# Substitutions at an antibody interface with UPF0235 protein DKM22_03425

The starting design is an antibody Fv that sits across strands and loops of UPF0235 protein DKM22_03425 from Candidatus Melainabacteria. All structures and outcomes here are computed, and none has been tested experimentally.

Target sequence: MVNFLKETDKGLIIHLKIIPNSSKCDIVFEETFLKVKVTAQPIENKANKNLIEYLAKRLHRAKTSIQIVKGETSKEKTVFIEGMTSKDFIDQLS

Starting design: VH: QVQLVQSGAEVKKPGASVKVSCKASGYTFTDHPMEWVRQAPRQGLEWMGEIEPDDGKARLNQKFKDRVTMTRDTSTSTVYMELSSLRSEDTAVYYCARIAPFTDNNYWGQGTLVTVSS VL: DIVMTQTPLSLSVTPGQPASISCRSSQSENAHLLPFLLYWYLHKPGQPPQLLIYEASNRASGVPDRFSGSGSGTDFTLKISRVEAEDVGVYYCMQNLQTPRTFGGGTKVEIK

In silico complex, binder last:
Amino acid sequence: MVNFLKETDKGLIIHLKIIPNSSKCDIVFEETFLKVKVTAQPIENKANKNLIEYLAKRLHRAKTSIQIVKGETSKEKTVFIEGMTSKDFIDQLS
Amino acid sequence: QVQLVQSGAEVKKPGASVKVSCKASGYTFTDHPMEWVRQAPRQGLEWMGEIEPDDGKARLNQKFKDRVTMTRDTSTSTVYMELSSLRSEDTAVYYCARIAPFTDNNYWGQGTLVTVSS
Amino acid sequence: DIVMTQTPLSLSVTPGQPASISCRSSQSENAHLLPFLLYWYLHKPGQPPQLLIYEASNRASGVPDRFSGSGSGTDFTLKISRVEAEDVGVYYCMQNLQTPRTFGGGTKVEIK
Repeated sequence: MVNFLKETDKGLIIHLKIIPNSSKCDIVFEETFLKVKVTAQPIENKANKNLIEYLAKRLHRAKTSIQIVKGETSKEKTVFIEGMTSKDFIDQLS
Repeated sequence: QVQLVQSGAEVKKPGASVKVSCKASGYTFTDHPMEWVRQAPRQGLEWMGEIEPDDGKARLNQKFKDRVTMTRDTSTSTVYMELSSLRSEDTAVYYCARIAPFTDNNYWGQGTLVTVSS
Repeated sequence: DIVMTQTPLSLSVTPGQPASISCRSSQSENAHLLPFLLYWYLHKPGQPPQLLIYEASNRASGVPDRFSGSGSGTDFTLKISRVEAEDVGVYYCMQNLQTPRTFGGGTKVEIK
């Protein structure tokens, strides 16, 4: 059971840390958070936009279903994905 | 094991500044934000802000934004909170903390009493 | 800022009797997420705040089972089924949904 994913009746909450300026987009499981690498520069909304775009593509979800709930200006973020379960998330990344 | 150890108590006059340190051990210092919370005798707990240790970026409670500076030294795994233009109502115990969402991973320093009096 | 309103401000409890503390959030937007980011702390003199409950209802490690948390939306409750002498102190709820993090005003629990 991963403790940085929480399933609600409306979707999935994810505790993640964004790593901008990476050579490629990638997702790495850490002990207490999800590390998400993005290629965008750490400038204002560019990294956040790249994060949402990458998650949407990787998880086969609409961009509009992905919300940064907390940490808009922080590397550490709480993200909510509508209609996703923990099982969906793990299956998509396997 | 995670430990947060703070600097000792301070007595200051109004108008002075105070700098409180918090040394972290037992985890990768740059992976987690460090937060500051204070408790004044006649008030409850009050969040002051947080700092990202890897790049030093801070997010401050607007109440304190012009008087608080948060910094860190990655070589010693230490964060600092400096409060300037001290007033008597700044007399409080100041805590550093690391609070993770979704777990009971909740670590607090021992607290630093700052007394502001003439 | 999200305002967390606690009631009552104080309780004087006969040992062995129950206690109940209410916490209400001013924020209704994203209220479905708040139960996952709602914490209860006990603050005793001379000690740092002690986490009792995380995610509104999960007891932290080492916390006795006489403590329980519940709630959803904007309304949350901490219950102590049988108050003991070591339970004396000030109880705070805290939200971690938005920056700044905010605490309730506190509820002082005393033994009479």

Numbering runs sequentially along each chain. Heavy-chain Phe102 rests against target Phe4, Lys6, Ile13 and His15, while CDR-H2 meets the target loop from Thr73 to Lys75. The light chain covers target Lys6, Ile13, Val69 and their neighbours. Each variant is built from and compared with the current lead, the best design so far.

## Heavy-chain Asp55Asn + light-chain Phe36Tyr

What happens when CDR-H2 drops a charge and CDR-L1 adds a hydroxyl?

Prediction: Computed binding is about unchanged. Asn55 gives up the salt bridge to target Lys75, while Tyr36 covers target Lys6, Thr8 and Ile13 as phenylalanine does. The bridge seems dispensable, unless the two effects cancel. The starting design remains the current lead.

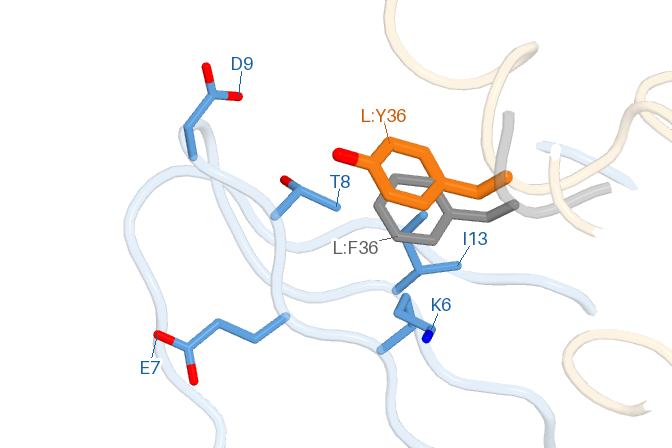
Light-chain Phe36Tyr near target Lys6, Thr8 and Ile13, with the old side chain gray, the new one orange and target residues blue. Here and below, any dashes link polar atoms that lie close in one sampled model; some don't hold up in repeat predictions, and the text doesn't count them.

## Heavy-chain His32Phe + light-chain Phe36Leu

How do a nonpolar ring in CDR-H1 and a leucine in CDR-L1 fare?

Prediction: The pair brings a large predicted loss and is dropped. In the current lead, heavy-chain His32 lies against target Phe33, and light-chain Phe36 against target Lys6, Thr8 and Ile13. The variant cannot be placed reliably on the target, so contacts cannot show which substitution matters.

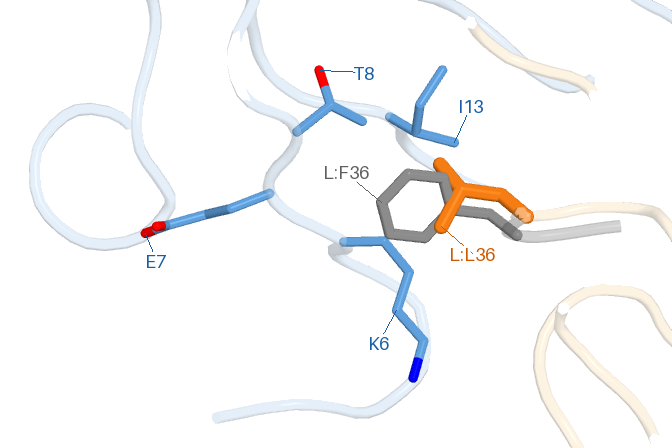
Light-chain Phe36Leu beside target Lys6, Thr8 and Ile13.

## Light-chain Asn30Arg

What does a long, positive side chain do at this CDR-L1 position?

Prediction: It is expected to reduce affinity sharply, and is not kept. Asn30 only grazes target Gln67 and Val69, and with arginine the binding arrangement becomes uncertain. The added length or charge may be hard to accommodate beside this strand.

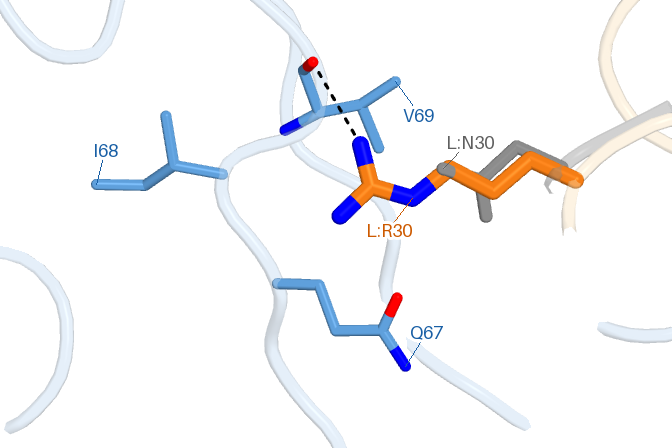
Light-chain Asn30Arg beside target Gln67, Ile68 and Val69.

## Light-chain Phe36Tyr + Arg101Leu

What if the CDR-L1 tyrosine comes with an uncharged residue in CDR-L3?

Prediction: The result is a large predicted gain, and this variant becomes the current lead. Tyr36 keeps the ring's contacts with target Lys6, Thr8 and Ile13. Arg101 holds a positive charge near target Lys70, whereas Leu101 just brushes that lysine. Light-chain Asn30 also gains a hydrogen bond to target Gln67. Relief of charge repulsion is a plausible reason, although neither substitution is tested alone.

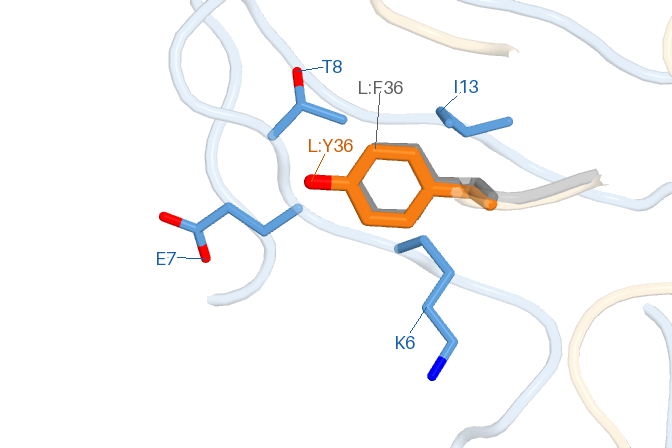
Light-chain Phe36Tyr with target Lys6, Glu7, Thr8 and Ile13.

## Heavy-chain Lys57Phe + Phe102Ser

What follows from adding a ring to CDR-H2 and removing one from CDR-H3?

Prediction: Computed binding goes down steeply, so the current lead stands. Lys57 only skims target Pro42, but Phe102 nestles among target Asn3, Phe4, Lys6, Ile13 and His15. Serine probably cannot fill that space, though the variant gives no dependable structure and the two effects are not separated.

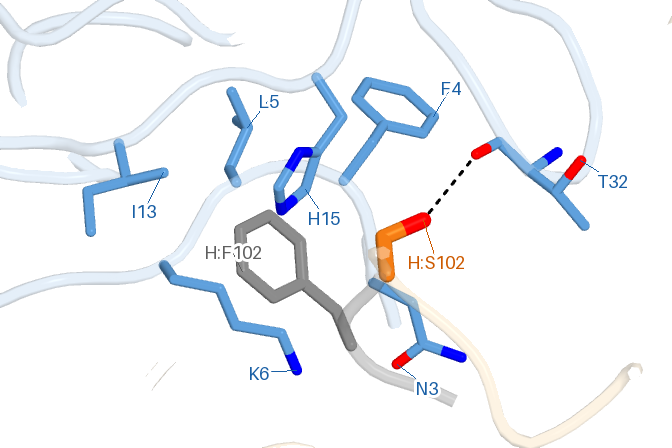
Heavy-chain Phe102Ser among target Asn3, Phe4, Lys6, Ile13 and His15.

## Light-chain His32Tyr + Leu97Phe

How does the light chain respond to two larger, aromatic side chains?

Prediction: This variant is predicted to bind more weakly and is set aside. Position 32 still meets target Lys10 and Phe80, and position 97 still meets target Val69. Elsewhere, heavy-chain Phe102 loses touch with target Asn3, and light-chain Asn30 loses its hydrogen bond to target Gln67. The extra bulk may shift the fit.

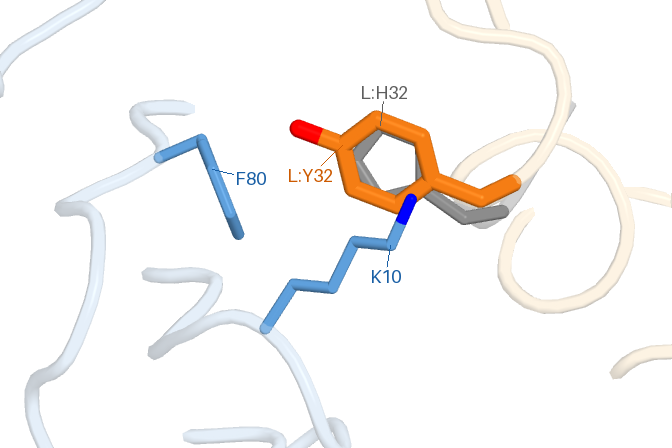
Light-chain His32Tyr beside target Lys10 and Phe80.

## Light-chain Leu97Gly

What happens with no side chain at this CDR-L3 position?

Prediction: The predicted effect is negative, and leucine stays. Leu97 presses against target Val69, while glycine hardly reaches target Val69 or Lys70. Lost hydrophobic contact or a looser loop could explain this. Since the phenylalanine variant also falls behind, fit may matter more than sheer size.

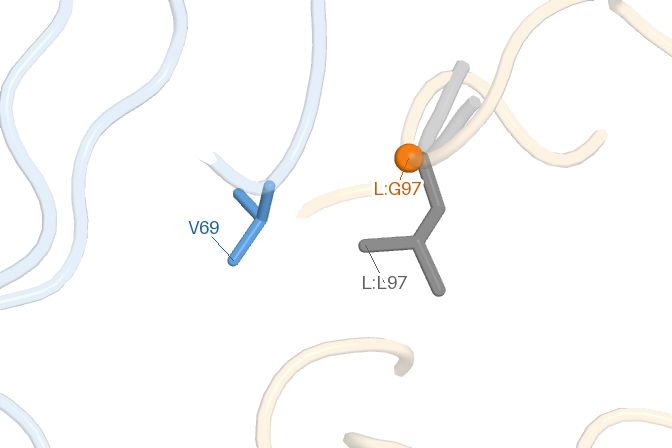
Light-chain Leu97Gly beside target Val69.

## Heavy-chain Pro101Ile + light-chain His32Tyr

How does tyrosine at position 32 fare alongside a branched CDR-H3 residue?

Prediction: The combination is expected to reduce affinity and is not adopted. Ile101 keeps proline's contact with target His15, and Tyr32 keeps histidine's with target Lys10 and Phe80. As in the other His32Tyr variant, the hydrogen bond from light-chain Asn30 to target Gln67 disappears, which may signal a shifted CDR-L1.

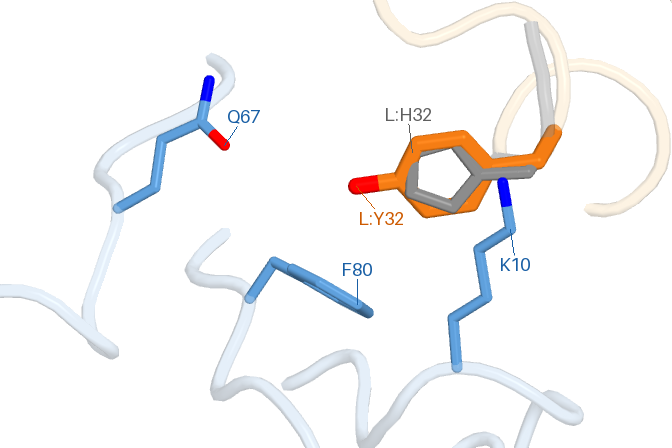
Light-chain His32Tyr with target Lys10, Gln67 and Phe80.

## Heavy-chain Phe102Trp + light-chain Asn96Asp

What do a bigger CDR-H3 ring and a negative charge in CDR-L3 bring?

Prediction: They bring a large predicted loss, and neither is kept. Trp102 reaches target Ile14 but leaves Asn3, and Asp96 turns a hydrogen bond with target Lys70 into a salt bridge. Heavy-chain Thr30 loses its backbone hydrogen bond to target Lys17. These modest changes do not explain so large a drop.

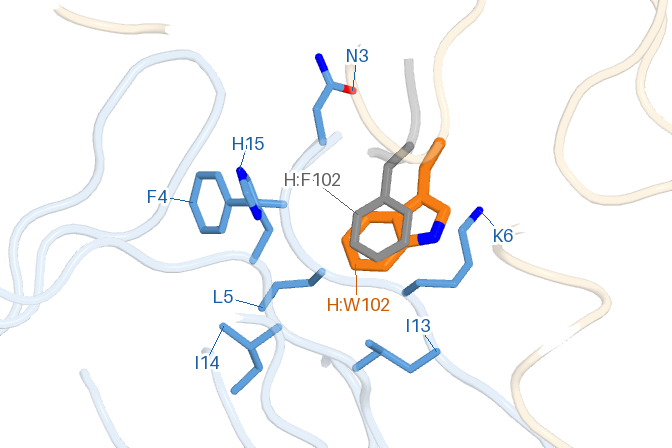
Heavy-chain Phe102Trp among target Phe4, Lys6, Ile13, Ile14 and His15.

## Heavy-chain Pro101Ile + light-chain Gln98Arg

What if the CDR-H3 isoleucine is paired with arginine in CDR-L3?

Prediction: The predicted effect is neutral, leaving the current lead in place. Ile101 again takes over the contact with target His15, and Arg98, like glutamine, scarcely meets target Lys70. Isoleucine thus seems tolerable, which points toward light-chain His32Tyr in the earlier pairing without proving it responsible.

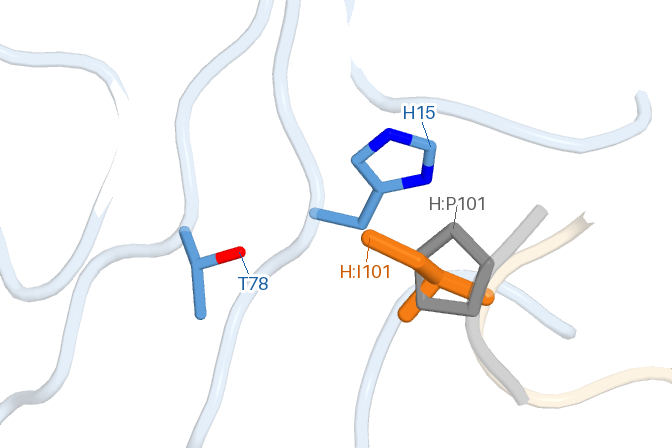
Heavy-chain Pro101Ile beside target His15 and Thr78.

## Heavy-chain Asp31Lys

What does reversing a CDR-H1 charge do?

Prediction: Computed binding holds about level, and aspartate stays. Asp31 leans on target Phe33, while Lys31 instead forms a salt bridge with target Glu30. One interaction may simply offset the other.

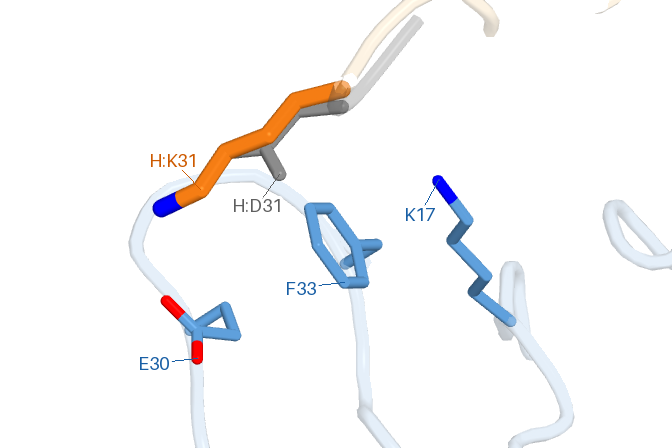
Heavy-chain Asp31Lys near target Lys17, Glu30 and Phe33.

## Heavy-chain Ala100Val + light-chain Asn30Leu

How do more hydrophobic residues in CDR-H3 and CDR-L1 fare?

Prediction: This variant is predicted to bind more tightly and becomes the current lead. Ala100 has no lasting target contact, whereas Val100 lightly touches target Thr32. Leu30 gives up the hydrogen bond to target Gln67 and only grazes Gln67 and Val69, so that bond appears inessential.

Heavy-chain His32 gains hydrogen bonds to target Thr32 and Glu76, although heavy-chain Glu52 now lies near the like charge of Glu76. The pair may help indirectly, by settling neighbouring loops.

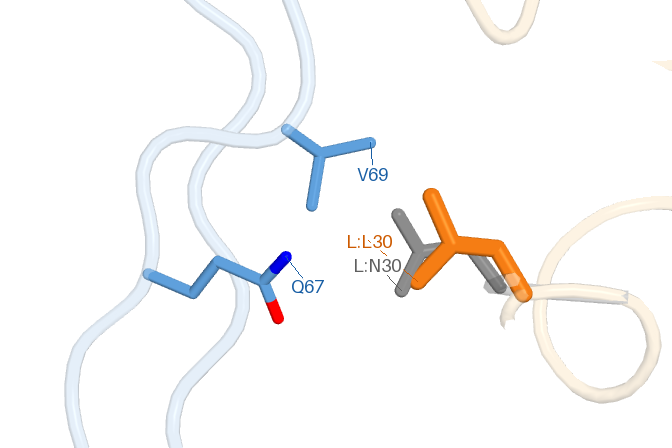
Light-chain Asn30Leu beside target Gln67 and Val69.

## Heavy-chain His32Tyr + Pro101Thr

What happens when CDR-H1 and CDR-H3 each take a hydroxyl-bearing residue?

Prediction: Computed binding goes down, and both are discarded. Tyr32 keeps a hydrogen bond to target Thr32 but lacks histidine's bond to target Glu76. Thr101 still meets target His15. Heavy-chain Asp31 and Thr103 lose their contacts with target Phe33 and Asn3, respectively. Histidine's two ring nitrogens may suit this polar spot, though the effects are not separated.

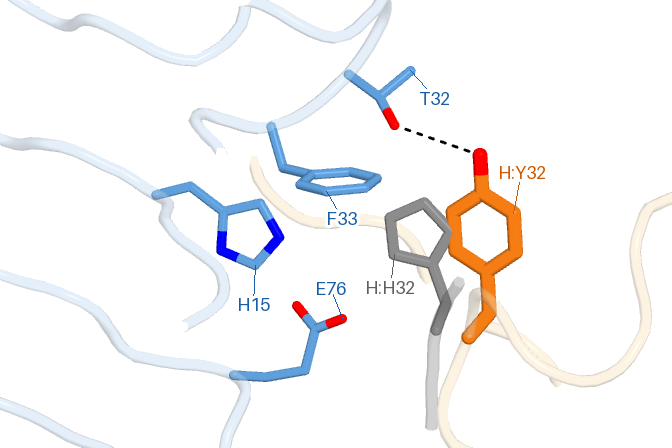
Heavy-chain His32Tyr with target Thr32, Phe33 and Glu76.

## Heavy-chain Pro101Asn + Phe102Ser

How does CDR-H3 behave with two small polar residues?

Prediction: The predicted effect is strongly negative, so the current lead is unchanged. Asn101 stays against target His15. Ser102 touches target Lys6 and His15 and hydrogen bonds to the latter, but loses Asn3, Phe4 and Ile13. Light-chain Tyr36 also parts from target Lys6. One hydrogen bond seems a poor exchange for the ring's broad packing.

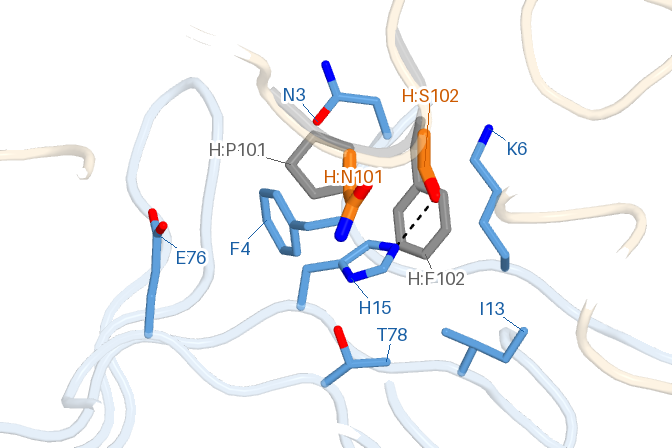
Heavy-chain Pro101Asn + Phe102Ser near target Phe4, Lys6, Ile13 and His15.

## Heavy-chain Arg59Asn + light-chain Tyr36Phe

What follows from shortening a CDR-H2 side chain and restoring the CDR-L1 phenylalanine?

Prediction: Expected affinity is about the same, and neither is carried forward. Asn59 loses arginine's hydrogen bond and packing with target Ser74, while heavy-chain Glu52 gains a possibly compensating bond to the backbone of target Glu76. Either ring at position 36 covers target Lys6, Thr8 and Ile13, suggesting that the hydroxyl matters little.

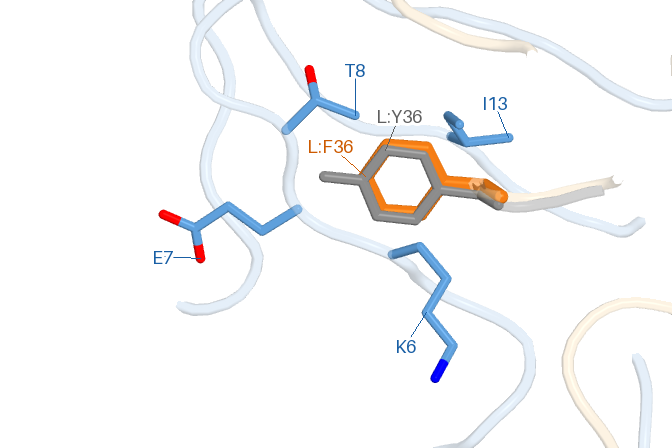
Light-chain Tyr36Phe beside target Lys6, Thr8 and Ile13.

## Heavy-chain Pro33Asn

What does replacing the CDR-H1 proline with a polar residue do?

Prediction: It is expected to enhance affinity, and the variant becomes the current lead. Pro33 simply rests against target Glu76. Asn33 keeps that contact, hydrogen bonds to target Ser74 and bonds to Glu76 through its own backbone. Proline has neither a backbone NH nor a polar side chain, which likely explains the difference. Heavy-chain Glu52 also exchanges its closeness to target Glu76 for a salt bridge with target Lys75.

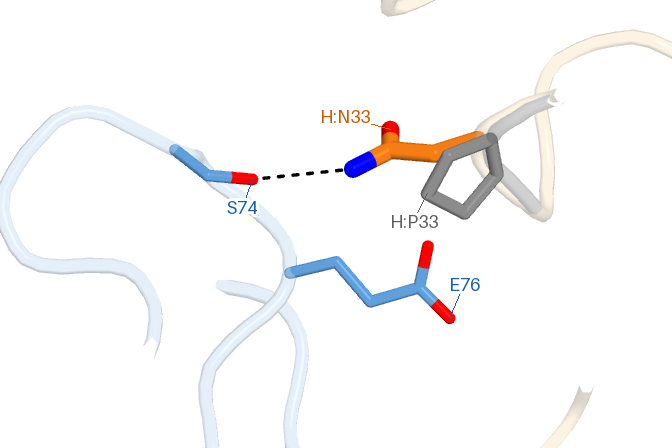
Heavy-chain Pro33Asn beside target Ser74 and Glu76.

## Heavy-chain Asp54Ser

What happens when this CDR-H2 acid becomes small and neutral?

Prediction: Computed binding is essentially unchanged, so aspartate remains. Asp54 forms a salt bridge with target Lys17, whereas Ser54 only brushes target Lys75. The bridge may add little, as often happens when water competes for both charges.

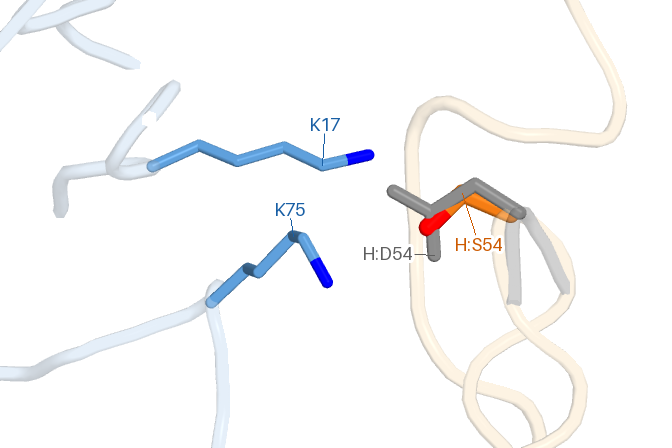
Heavy-chain Asp54Ser near target Lys17 and Lys75.

## The final design and what this target wants

The best design overall carries heavy-chain Pro33Asn + Ala100Val and light-chain Asn30Leu + Phe36Tyr + Arg101Leu, a large predicted gain over the start.

Final design: VH: QVQLVQSGAEVKKPGASVKVSCKASGYTFTDHNMEWVRQAPRQGLEWMGEIEPDDGKARLNQKFKDRVTMTRDTSTSTVYMELSSLRSEDTAVYYCARIVPFTDNNYWGQGTLVTVSS VL: DIVMTQTPLSLSVTPGQPASISCRSSQSELAHLLPYLLYWYLHKPGQPPQLLIYEASNRASGVPDRFSGSGSGTDFTLKISRVEAEDVGVYYCMQNLQTPLTFGGGTKVEIK

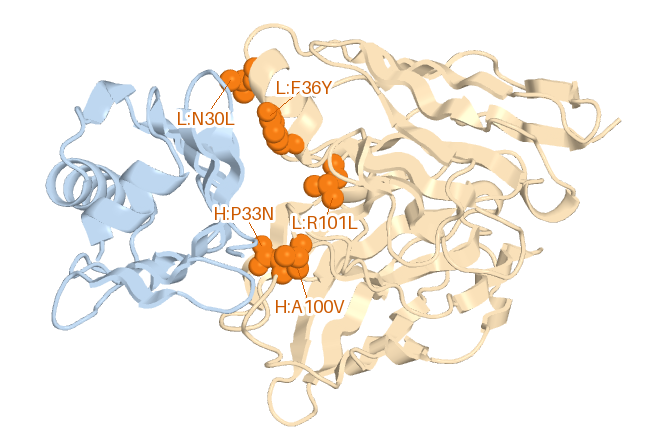
The whole final complex, with the target pale blue, the binder pale orange and side chains that differ from the start as orange spheres.

The predictions favor well-fitted packing over the target's strands: phenylalanine at heavy-chain 102 against target Phe4, Lys6, Ile13 and His15, phenylalanine or tyrosine at light-chain 36, and leucines at light-chain 33 and 97 around target Val69. Near target Thr32, Ser74 and Glu76, they favor compact hydrogen-bonding residues, namely heavy-chain His32 and Asn33. Heavy-chain Val100 and light-chain Leu30 are favored as a pair, and an uncharged light-chain 101 appears to suit target Lys70. Individual salt bridges from heavy-chain 31, 54 and 55 seem to matter little.

The predictions argue against arginine at light-chain 30 and glycine at light-chain 97. With less certainty, because the evidence comes from paired substitutions, they also discourage serine or tryptophan at heavy-chain 102, leucine at light-chain 36, and a larger ring in place of His32 on either chain.